Reshaping an antibody against a bacterial pentapeptide repeat protein

The surface this antibody covers is made of loops on a bacterial pentapeptide repeat-containing protein. It is rich in acidic side chains, with tyrosines and exposed backbone among them. The binder is an Fv, the paired variable domains of a heavy and a light chain.

Target sequence: MVPYGRNLSTNCSGIELIEEDLSYTNLEEFDLSKANLQKTDLSYANLRGADLSEASLQGANLRGADLTGAYLNRTNLQGADLDGAALEYVDLSTSIYNEETIWTKGFSPNDDTGLEESFGNILD

Starting design: VH: EVQLVQSGAEVKKPGESLKISCKGSGYTFTRGYIGWVRQMPGKGLEWMGIIATASSSTRYSPSFQGQVTISADKSISTAYLQWSSLKASDTAMYYCAREGQGSLHMQFWGQGTLVTVSS VL: DIQMTQSPSSLSASVGDRVTITCRASQSIRFNLNWYQQKPGKAPKLLIYAADELASGVPSRFSGSGSGTDFTLTISSLQPEDFATYYCQQTRGTSHTFGQGTKVEVK

A model of the two together, with the target as the first chain:
């Protein structure tokens, strides 16, 4: 579900959407910075180029979501499920994640060398 | 050790084609990206484009769209930058650089390939 | 396409000086800003990513700050090896534009 009543506005910064069903929605290039999306269902959502900087996606369902080029600076992804998500051209270098975060097969979020399978900040 | 080794210097004439290479080693080539950067003599860095080496998905600077082709051959861990018809204004140093999965910063750079185009 | 403007284009400094270089984006890039150092005849070297994160192996005298459109690279006490050209780069757009560079020269 896209934010109600905001047809021309993609600015949803700080919006509270905890546990909402946003599966299959088009959120392309939306400003969701600082949004609370904890446990939100974003499965198969179009999040291409969306700004999720400083948002909480803790425990969110992002299975099959298209996150190509999305902004994930300082985004909380702890416990999020990103299996099957498209993650090309994202920057996760300041994102927060843990052992419970599920990544798309073959993706390594902290991959400065290309050799290591990494579960983010497990050893921090 | 991550290494990017570029093909050697080239001296070409206007109208000739050219394909220069960037071979990655010491890491899984299909994890991440190879970007290309031009530096004309005495000038700054210009971002040309990037390739996701697993999918061959490319992005180009508008200034270079249609002027060059970026490609990769993952069977030999090599990215390419290619011109179909060189101009004298293509005289420059060309760098490749690797960006890792989940990052968009160029941490590992090739040594550069000097391309000289003159009549 | 997001334009990046660095200031100054050059500066002269002495060892021990505090050096500040600024970079301005034509539109907000939030934190998607990198800094590189380049010495003559060498490939660039990453210094700072995500506006303020120090890259591995980079001395702590380098720091970055800013968000949105205005960014600063600071060298707290310039060393002889720091005379070089510095570039910012944004990675928010689909084109990852560099600034034009700032040359730091011996005074």
């Amino acid at each position: 579900m896209v934010p109600y009543g905001r047809n021309l506005s993609t600015n949803c910064s700080g919006i509270e959407l905890i546990e909402e069903d946003l599966s299959y929605t088009n959120l392309e290039e939306f400003d969701l910075s600082k949004a609370n999306l904890q446990k939100t269902d974003l499965s198969y959502a179009n999040l291409r180029g969306a700004d999720l900087s400083e948002a909480s996606l803790q425990g969110a369902n992002l299975r099959g979501a298209d996150l190509t080029g999305a902004y994930l600076n300082r985004t909380n992804l702890q416990g999020a499920d990103l299996d099957g998500a498209a993650l090309e051209y994202v920057d996760l270098s300041t994102s927060i994640y843990n052992e419970e975060t599920i990544w798309t097969k073959g993706f390594s979020p902290n991959d400065d060398t290309g050799l290591e399978e990494s579960f983010g900040n497990i050893l921090d | 050790e991550v290494q990017l080794v570029q093909s050697g210097a080239e001296v070409k004439k206007p109208g000739e084609s050219l394909k220069i290479s960037c071979k990655g080693s010491g890491y899984t080539f299909t994890r991440g990206y190879i970007g290309w950067v031009r530096q004309m003599p005495g000038k700054g860095l210009e971002w040309m484009g990037i390739i996701a080496t697993a999918s061959s998905s490319t992005r180009y600077s508008p200034s270079f769209q249609g002027q060059v082709t970026i490609s990769a051959d993952k069977s030999i861990s090599t990215a390419y930058l290619q011109w179909s018809s060189l101009k004298a204004s293509d005289t420059a140093m060309y760098y490749c650089a690797r960006e890792g999965q989940g990052s968009l910063h160029m941490q590992f750079w090739g040594q550069g390939t000097l391309v000289t185009v003159s009549s | 396409d997001i334009q990046m403007t660095q200031s100054p284009s050059s500066l002269s400094a002495s060892v021990g000086d505090r050096v500040t270089i600024t970079c301005r984006a034509s539109q907000s890039i939030r934190f998607n800003l990198n800094w590189y150092q380049q010495k003559p005849g060498k490939a660039p070297k990453l210094l700072i990513y995500a506006a303020d994160e120090l890259a591995s192996g980079v001395p702590s005298r380098f720091s970055g700050s800013g968000s949105g459109t205005d960014f600063t690279l600071t060298i707290s006490s310039l060393q002889p090896e720091d005379f070089a050209t510095y570039y910012c780069q944004q990675t928010r757009g689909t084109s990852h534009t560099f600034g034009q560079g700032t040359k730091v020269e011996v005074k």

All structures here are computed, and every effect on binding comes from a calculation rather than an experiment. Numbering runs sequentially along each chain. Antibody residues are labelled heavy or light, and all others belong to the target. Each variant is built on and compared with the reference, the best design up to that point.

The first mutation is heavy Arg59His, in CDR-H2, where the arginine lies against the target's Tyr89. The variant ranks far lower, and no reliable bound arrangement emerges. Histidine is shorter and usually uncharged, so it may cover the tyrosine less well in this setting, though there are no contacts to confirm that.

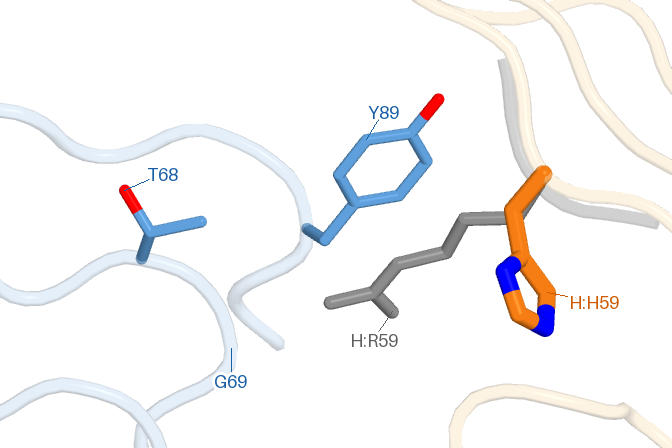
Heavy Arg59His overlaid on the reference pose near Tyr89, with the old side chain gray, the new one orange and target residues blue. In every panel, a dashed line is a polar contact in that particular model; the text follows the consensus of the predictions, so the two can differ.

Heavy Tyr33Leu + Gly102Ser changes two loops. The CDR-H1 tyrosine rests on Tyr89 and hydrogen bonds to its backbone, while the CDR-H3 glycine makes backbone-to-backbone hydrogen bonds with Leu92 and Ser93. Predicted affinity decreases sharply, and the docking becomes uncertain. Leucine cannot supply the tyrosine's side-chain hydrogen bond, a plausible cost, but the serine could also be responsible.

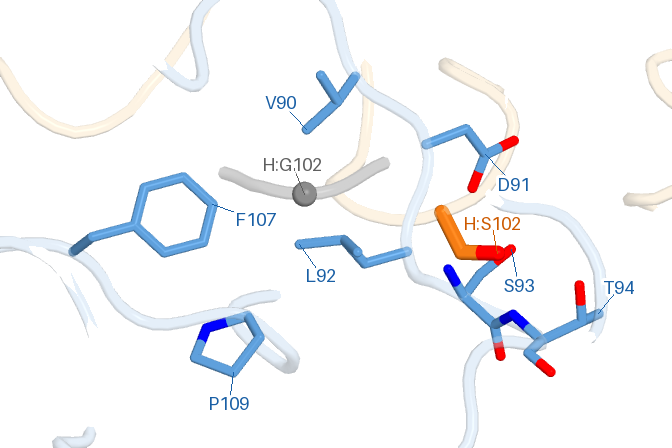
Heavy Gly102Ser overlaid on the reference pose beside Leu92, Ser93 and Phe107.

Heavy Ile51Pro replaces a CDR-H2 residue that only grazes Tyr89. The change is predicted to be severely damaging, leaving no trustworthy complex. Proline restricts the backbone and lacks an amide hydrogen, so it probably distorts the strand carrying heavy Ile50 and heavy Ala52, both of which contact that tyrosine.

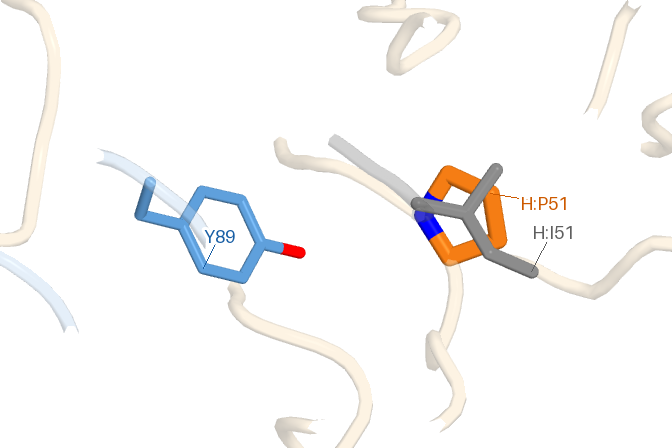
Heavy Ile51Pro overlaid on the reference pose near Tyr89.

In heavy Arg59Gln + light Tyr49His, the arginine on Tyr89 is changed together with a framework tyrosine that sits against Ser93. The modelled interface deteriorates badly, and the antibody cannot be placed with confidence. Both replacements are smaller and may leave gaps, but their effects cannot be separated.

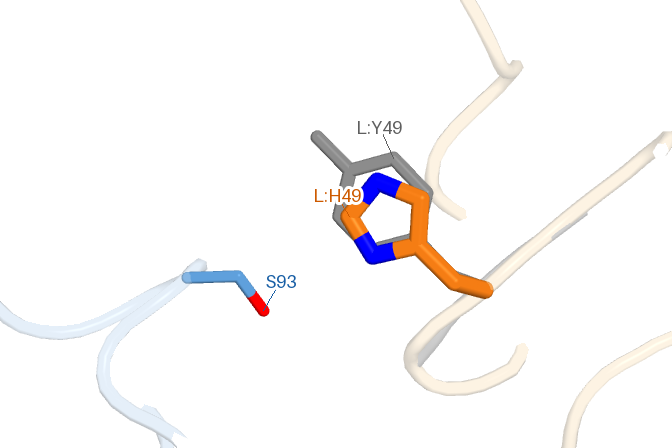
Light Tyr49His overlaid on the reference pose next to Ser93.

Heavy Phe108Leu + light Thr91Ile alters the third CDR of each chain. The phenylalanine just brushes Asp112, and the threonine has no consistent target contact. The modelled interface improves, and this variant becomes the reference. The new leucine packs against Leu115 and the isoleucine lightly touches Tyr71 and Asp91, while heavy Arg98 loses its hydrogen bond to the Asp111 backbone. Better nonpolar fit is a reasonable explanation, although either mutation could supply it.

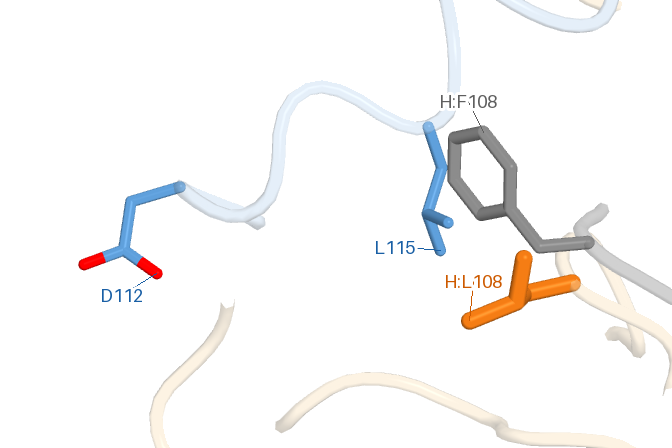
Heavy Phe108Leu with the target's Asp112 and Leu115.

Heavy Thr58Ser removes a methyl group from a CDR-H2 residue in marginal contact with Tyr89. Predicted affinity is essentially unchanged, and the reference stays. Serine makes the same faint contact, suggesting that the methyl contributes little.

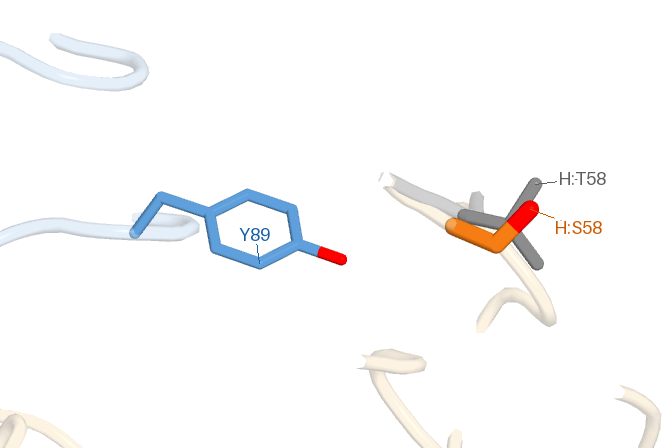
Heavy Thr58Ser near Tyr89.

Heavy Leu104Lys + Gln107Val falls within CDR-H3. The leucine lies across Tyr89, Val90 and Asp91, and the glutamine skims Leu115 and Glu116. This pair ranks much lower and yields no dependable pose. Burying a charge where leucine packed could be costly even near an aspartate, but the valine is not tested separately.

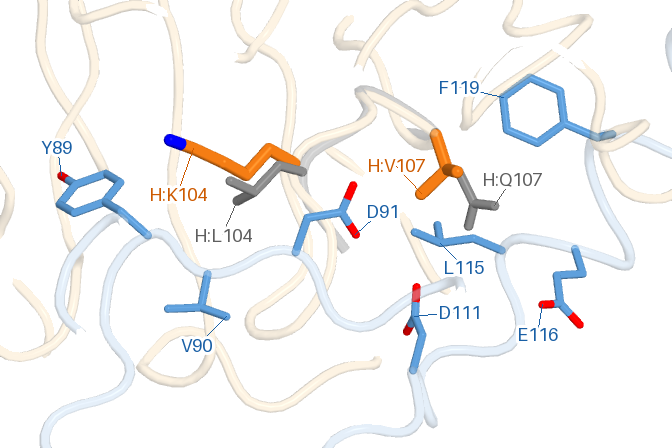
Heavy Leu104Lys + Gln107Val overlaid on the reference pose, with Tyr89, Val90, Asp91, Leu115 and Glu116.

Heavy Ser57Ala + light Ala50Val takes a CDR-H2 serine whose backbone hydrogen bonds to Tyr89 and a CDR-L2 alanine that scarcely reaches Thr94. Predicted affinity decreases. The backbone bond survives, the valine packs against Asn73 and Thr94, and heavy Arg31 meets Asp111, but heavy Ala52 no longer packs against Tyr89. The new contacts may not make up for a looser fit around the tyrosine.

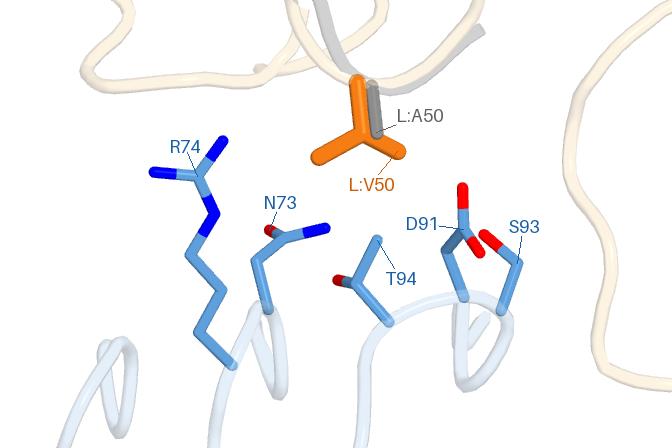
Light Ala50Val with Asn73, Arg74 and Thr94.

Heavy Ile50Arg puts a long, charged side chain where isoleucine presses against Tyr89. The variant falls far below the reference in the ranking. Arginine still contacts the ring and heavy Ser57 gains a hydrogen bond to it, but heavy Ala52 loses both its packing and its backbone bond there. Arginine probably crowds the site and upsets how its neighbours hold the tyrosine.

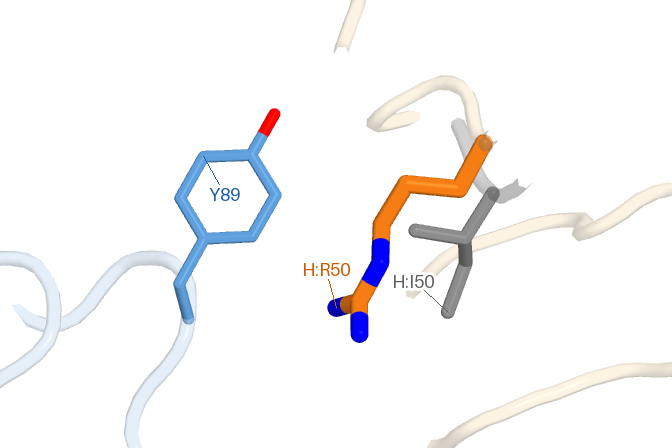
Heavy Ile50Arg beside Tyr89.

Light Arg92Ile replaces a CDR-L3 arginine that forms a salt bridge with Asp51 and leans on Tyr71. The mutation is predicted to be tolerated, with no clear gain, and is not kept. Isoleucine preserves the Tyr71 packing, while the salt bridge and the bond from heavy Gly102 to Ser93 disappear. The salt bridge seems dispensable, perhaps because light Arg30 also pairs with Asp51.

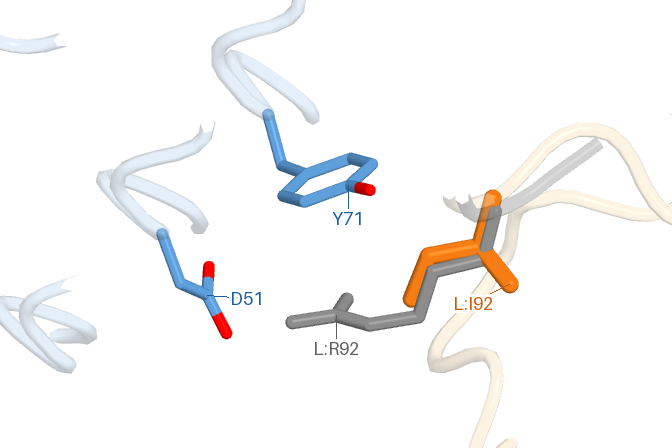
Light Arg92Ile with Asp51 and Tyr71.

Next door, light Gly93Tyr changes a glycine whose backbone hydrogen bonds to Tyr71. The modelled interface deteriorates. That bond is lost, and the new ring makes only glancing contact with Tyr71. Glycine may allow a backbone shape that a bulky residue cannot easily adopt.

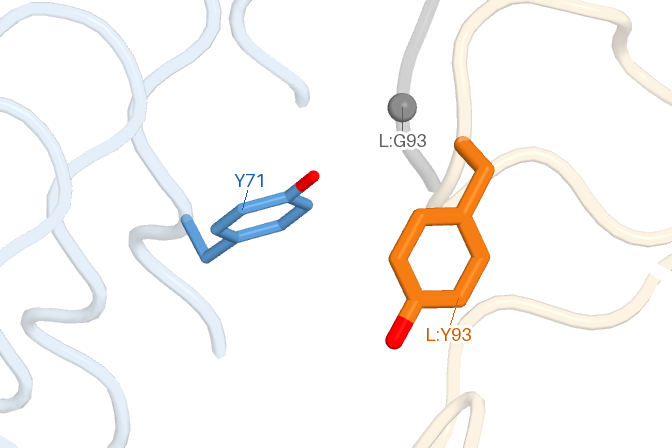
Light Gly93Tyr near Tyr71.

Heavy Gly102Ala adds a methyl group to the glycine that pairs with the backbone of Leu92 and Ser93. Predicted affinity increases, making this the new reference. Alanine keeps both bonds and packs against Leu92, Phe107 and Pro109. Heavy Arg31 gains contacts with Ser108 and Asp111, while heavy Arg98 loses its salt bridge to Asp111. The methyl appears to fill a small hydrophobic hollow, which might have suited the earlier polar serine less well.

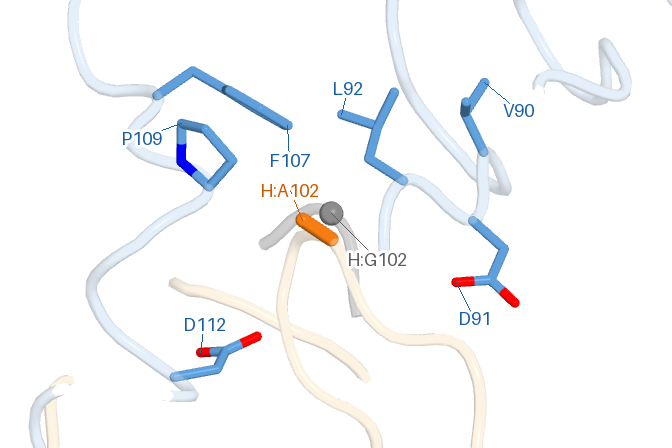
Heavy Gly102Ala among Leu92, Phe107 and Pro109.

Light Asn32Asp places a negative charge on a CDR-L1 residue that hydrogen bonds to Asn73. It is predicted to be highly damaging. The bond persists, but the aspartate sits close to Asp91, the antibody shifts, and heavy Arg31 loses contact with Gly106, Ser108 and Asp111. Repulsion between the two carboxylates is the likely cause.

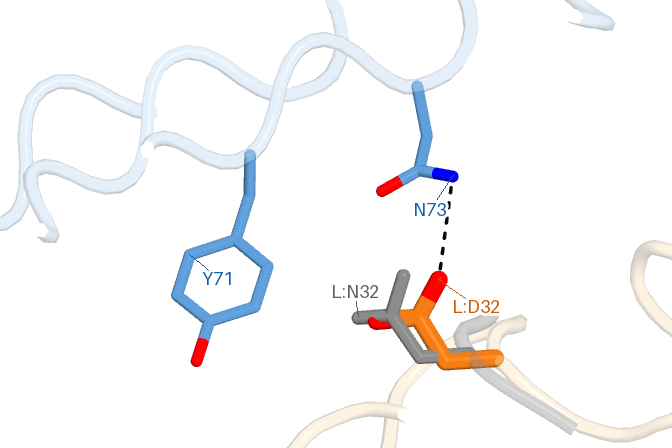
Light Asn32Asp with Tyr71 and Asn73.

Heavy Ala52Arg + light Arg92Leu changes an alanine that contacts Tyr89 through both packing and a backbone bond, plus the arginine that engages Asp51 and Tyr71. Predicted affinity decreases steeply, with no convincing placement on the target. Since isoleucine was tolerated at light 92, suspicion falls on the bulky arginine beside Tyr89, though this variant cannot prove it.

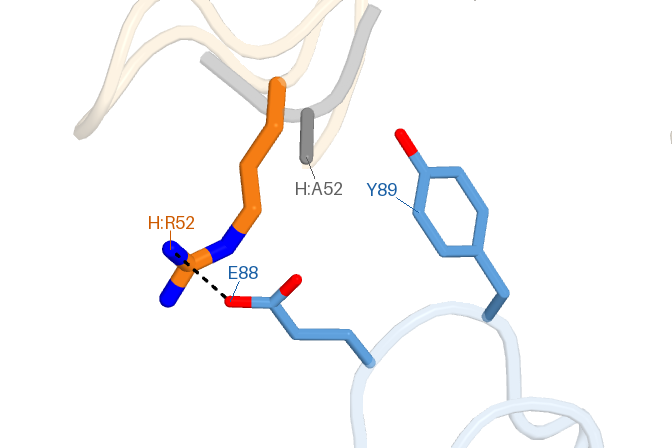
Heavy Ala52Arg overlaid on the reference pose near Glu88 and Tyr89.

Heavy Arg59His + Glu99Gly revisits the arginine on Tyr89 and removes a CDR-H3 glutamate that has no stable target contact. The combination is predicted to be advantageous and is carried forward as the reference. Histidine packs against Tyr89, the glycine makes no lasting contact, and heavy Ala52 now also touches Glu88. Heavy Arg31 loses its bond to Ser108, heavy Ala102 its bond to Ser93, and heavy Leu104 its packing on Val90.

These contacts do not explain the gain. Removing a negative charge near an acidic target may help, or glycine may let the loop relax. Histidine alone fared poorly in the starting design, so its effect seems to depend on its surroundings, which now differ by Glu99Gly and the mutations kept earlier.

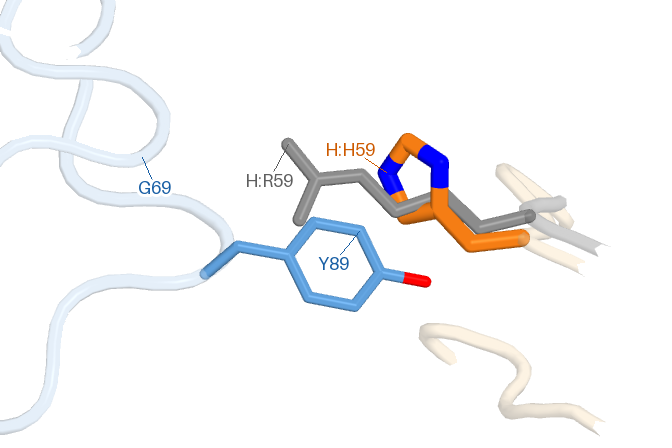
Heavy Arg59His with Gly69 and Tyr89.

Heavy Ser57Asp + Gln101Lys introduces opposite charges. The serine's backbone bonds to Tyr89, while the CDR-H3 glutamine rests on Phe107 and hydrogen bonds to the Ser108 backbone. The variant ranks lower. The aspartate keeps the backbone bond and packs against Tyr89 but lies near the like-charged Glu88, which heavy Ala52 stops touching. The lysine trades the glutamine's partners for Pro109, Asn110, Asp111 and Glu116. Repulsion, the lost Phe107 contact, or both could account for the decline.

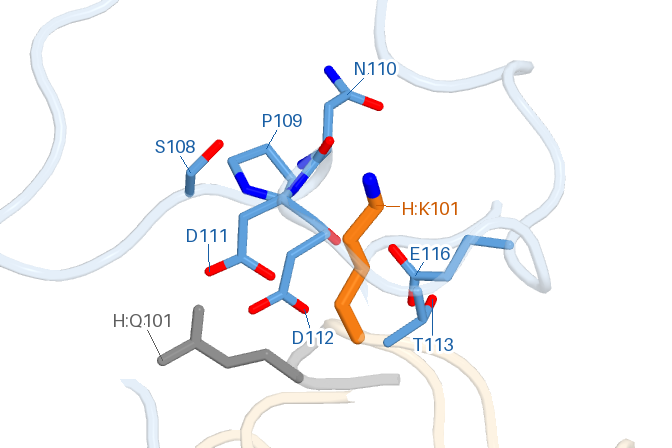
Heavy Gln101Lys with Ser108, Pro109, Asn110, Asp111 and Glu116.

The best design overall carries heavy Arg59His + Glu99Gly + Gly102Ala + Phe108Leu and light Thr91Ile. It ranks far higher than the starting design, and its interface is predicted with confidence.

Final design: VH: EVQLVQSGAEVKKPGESLKISCKGSGYTFTRGYIGWVRQMPGKGLEWMGIIATASSSTHYSPSFQGQVTISADKSISTAYLQWSSLKASDTAMYYCARGGQASLHMQLWGQGTLVTVSS VL: DIQMTQSPSSLSASVGDRVTITCRASQSIRFNLNWYQQKPGKAPKLLIYAADELASGVPSRFSGSGSGTDFTLTISSLQPEDFATYYCQQIRGTSHTFGQGTKVEVK

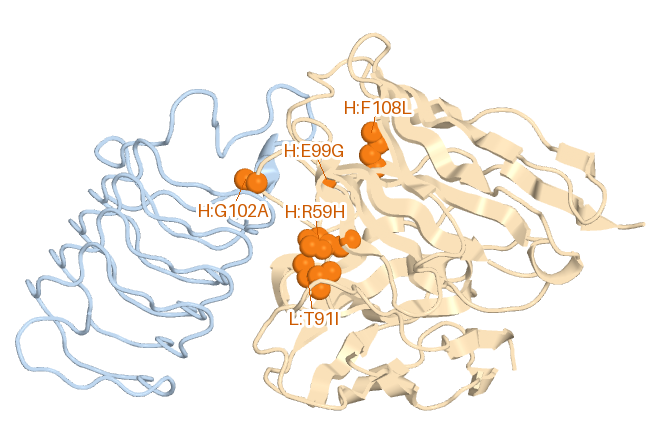
The whole final complex, with the target pale blue, the binder pale orange and side chains that differ from the start as orange spheres.

The predictions favor, above all, a close fit around the target's Tyr89. That means tyrosine at heavy 33, compact hydrophobic isoleucine at heavy 50, small residues at heavy 52 and 57, and leucine at heavy 104. Heavy 59 packs there with arginine or, in the right context, histidine. In CDR-H3, alanine at heavy 102 combines backbone pairing with packing against Leu92, Phe107 and Pro109, alongside glutamine at heavy 101.

On the light chain, the models prefer neutral asparagine at light 32 for Asn73 and glycine at light 93 for Tyr71. Light Arg30 and light Asp52 pair with Asp51 and Arg74 respectively, while light 92 can keep its Tyr71 packing without a charge. The changes to avoid are proline at heavy 51, long charged side chains crowded into the Tyr89 site, and new acidic residues near Asp91 and, probably, Glu88.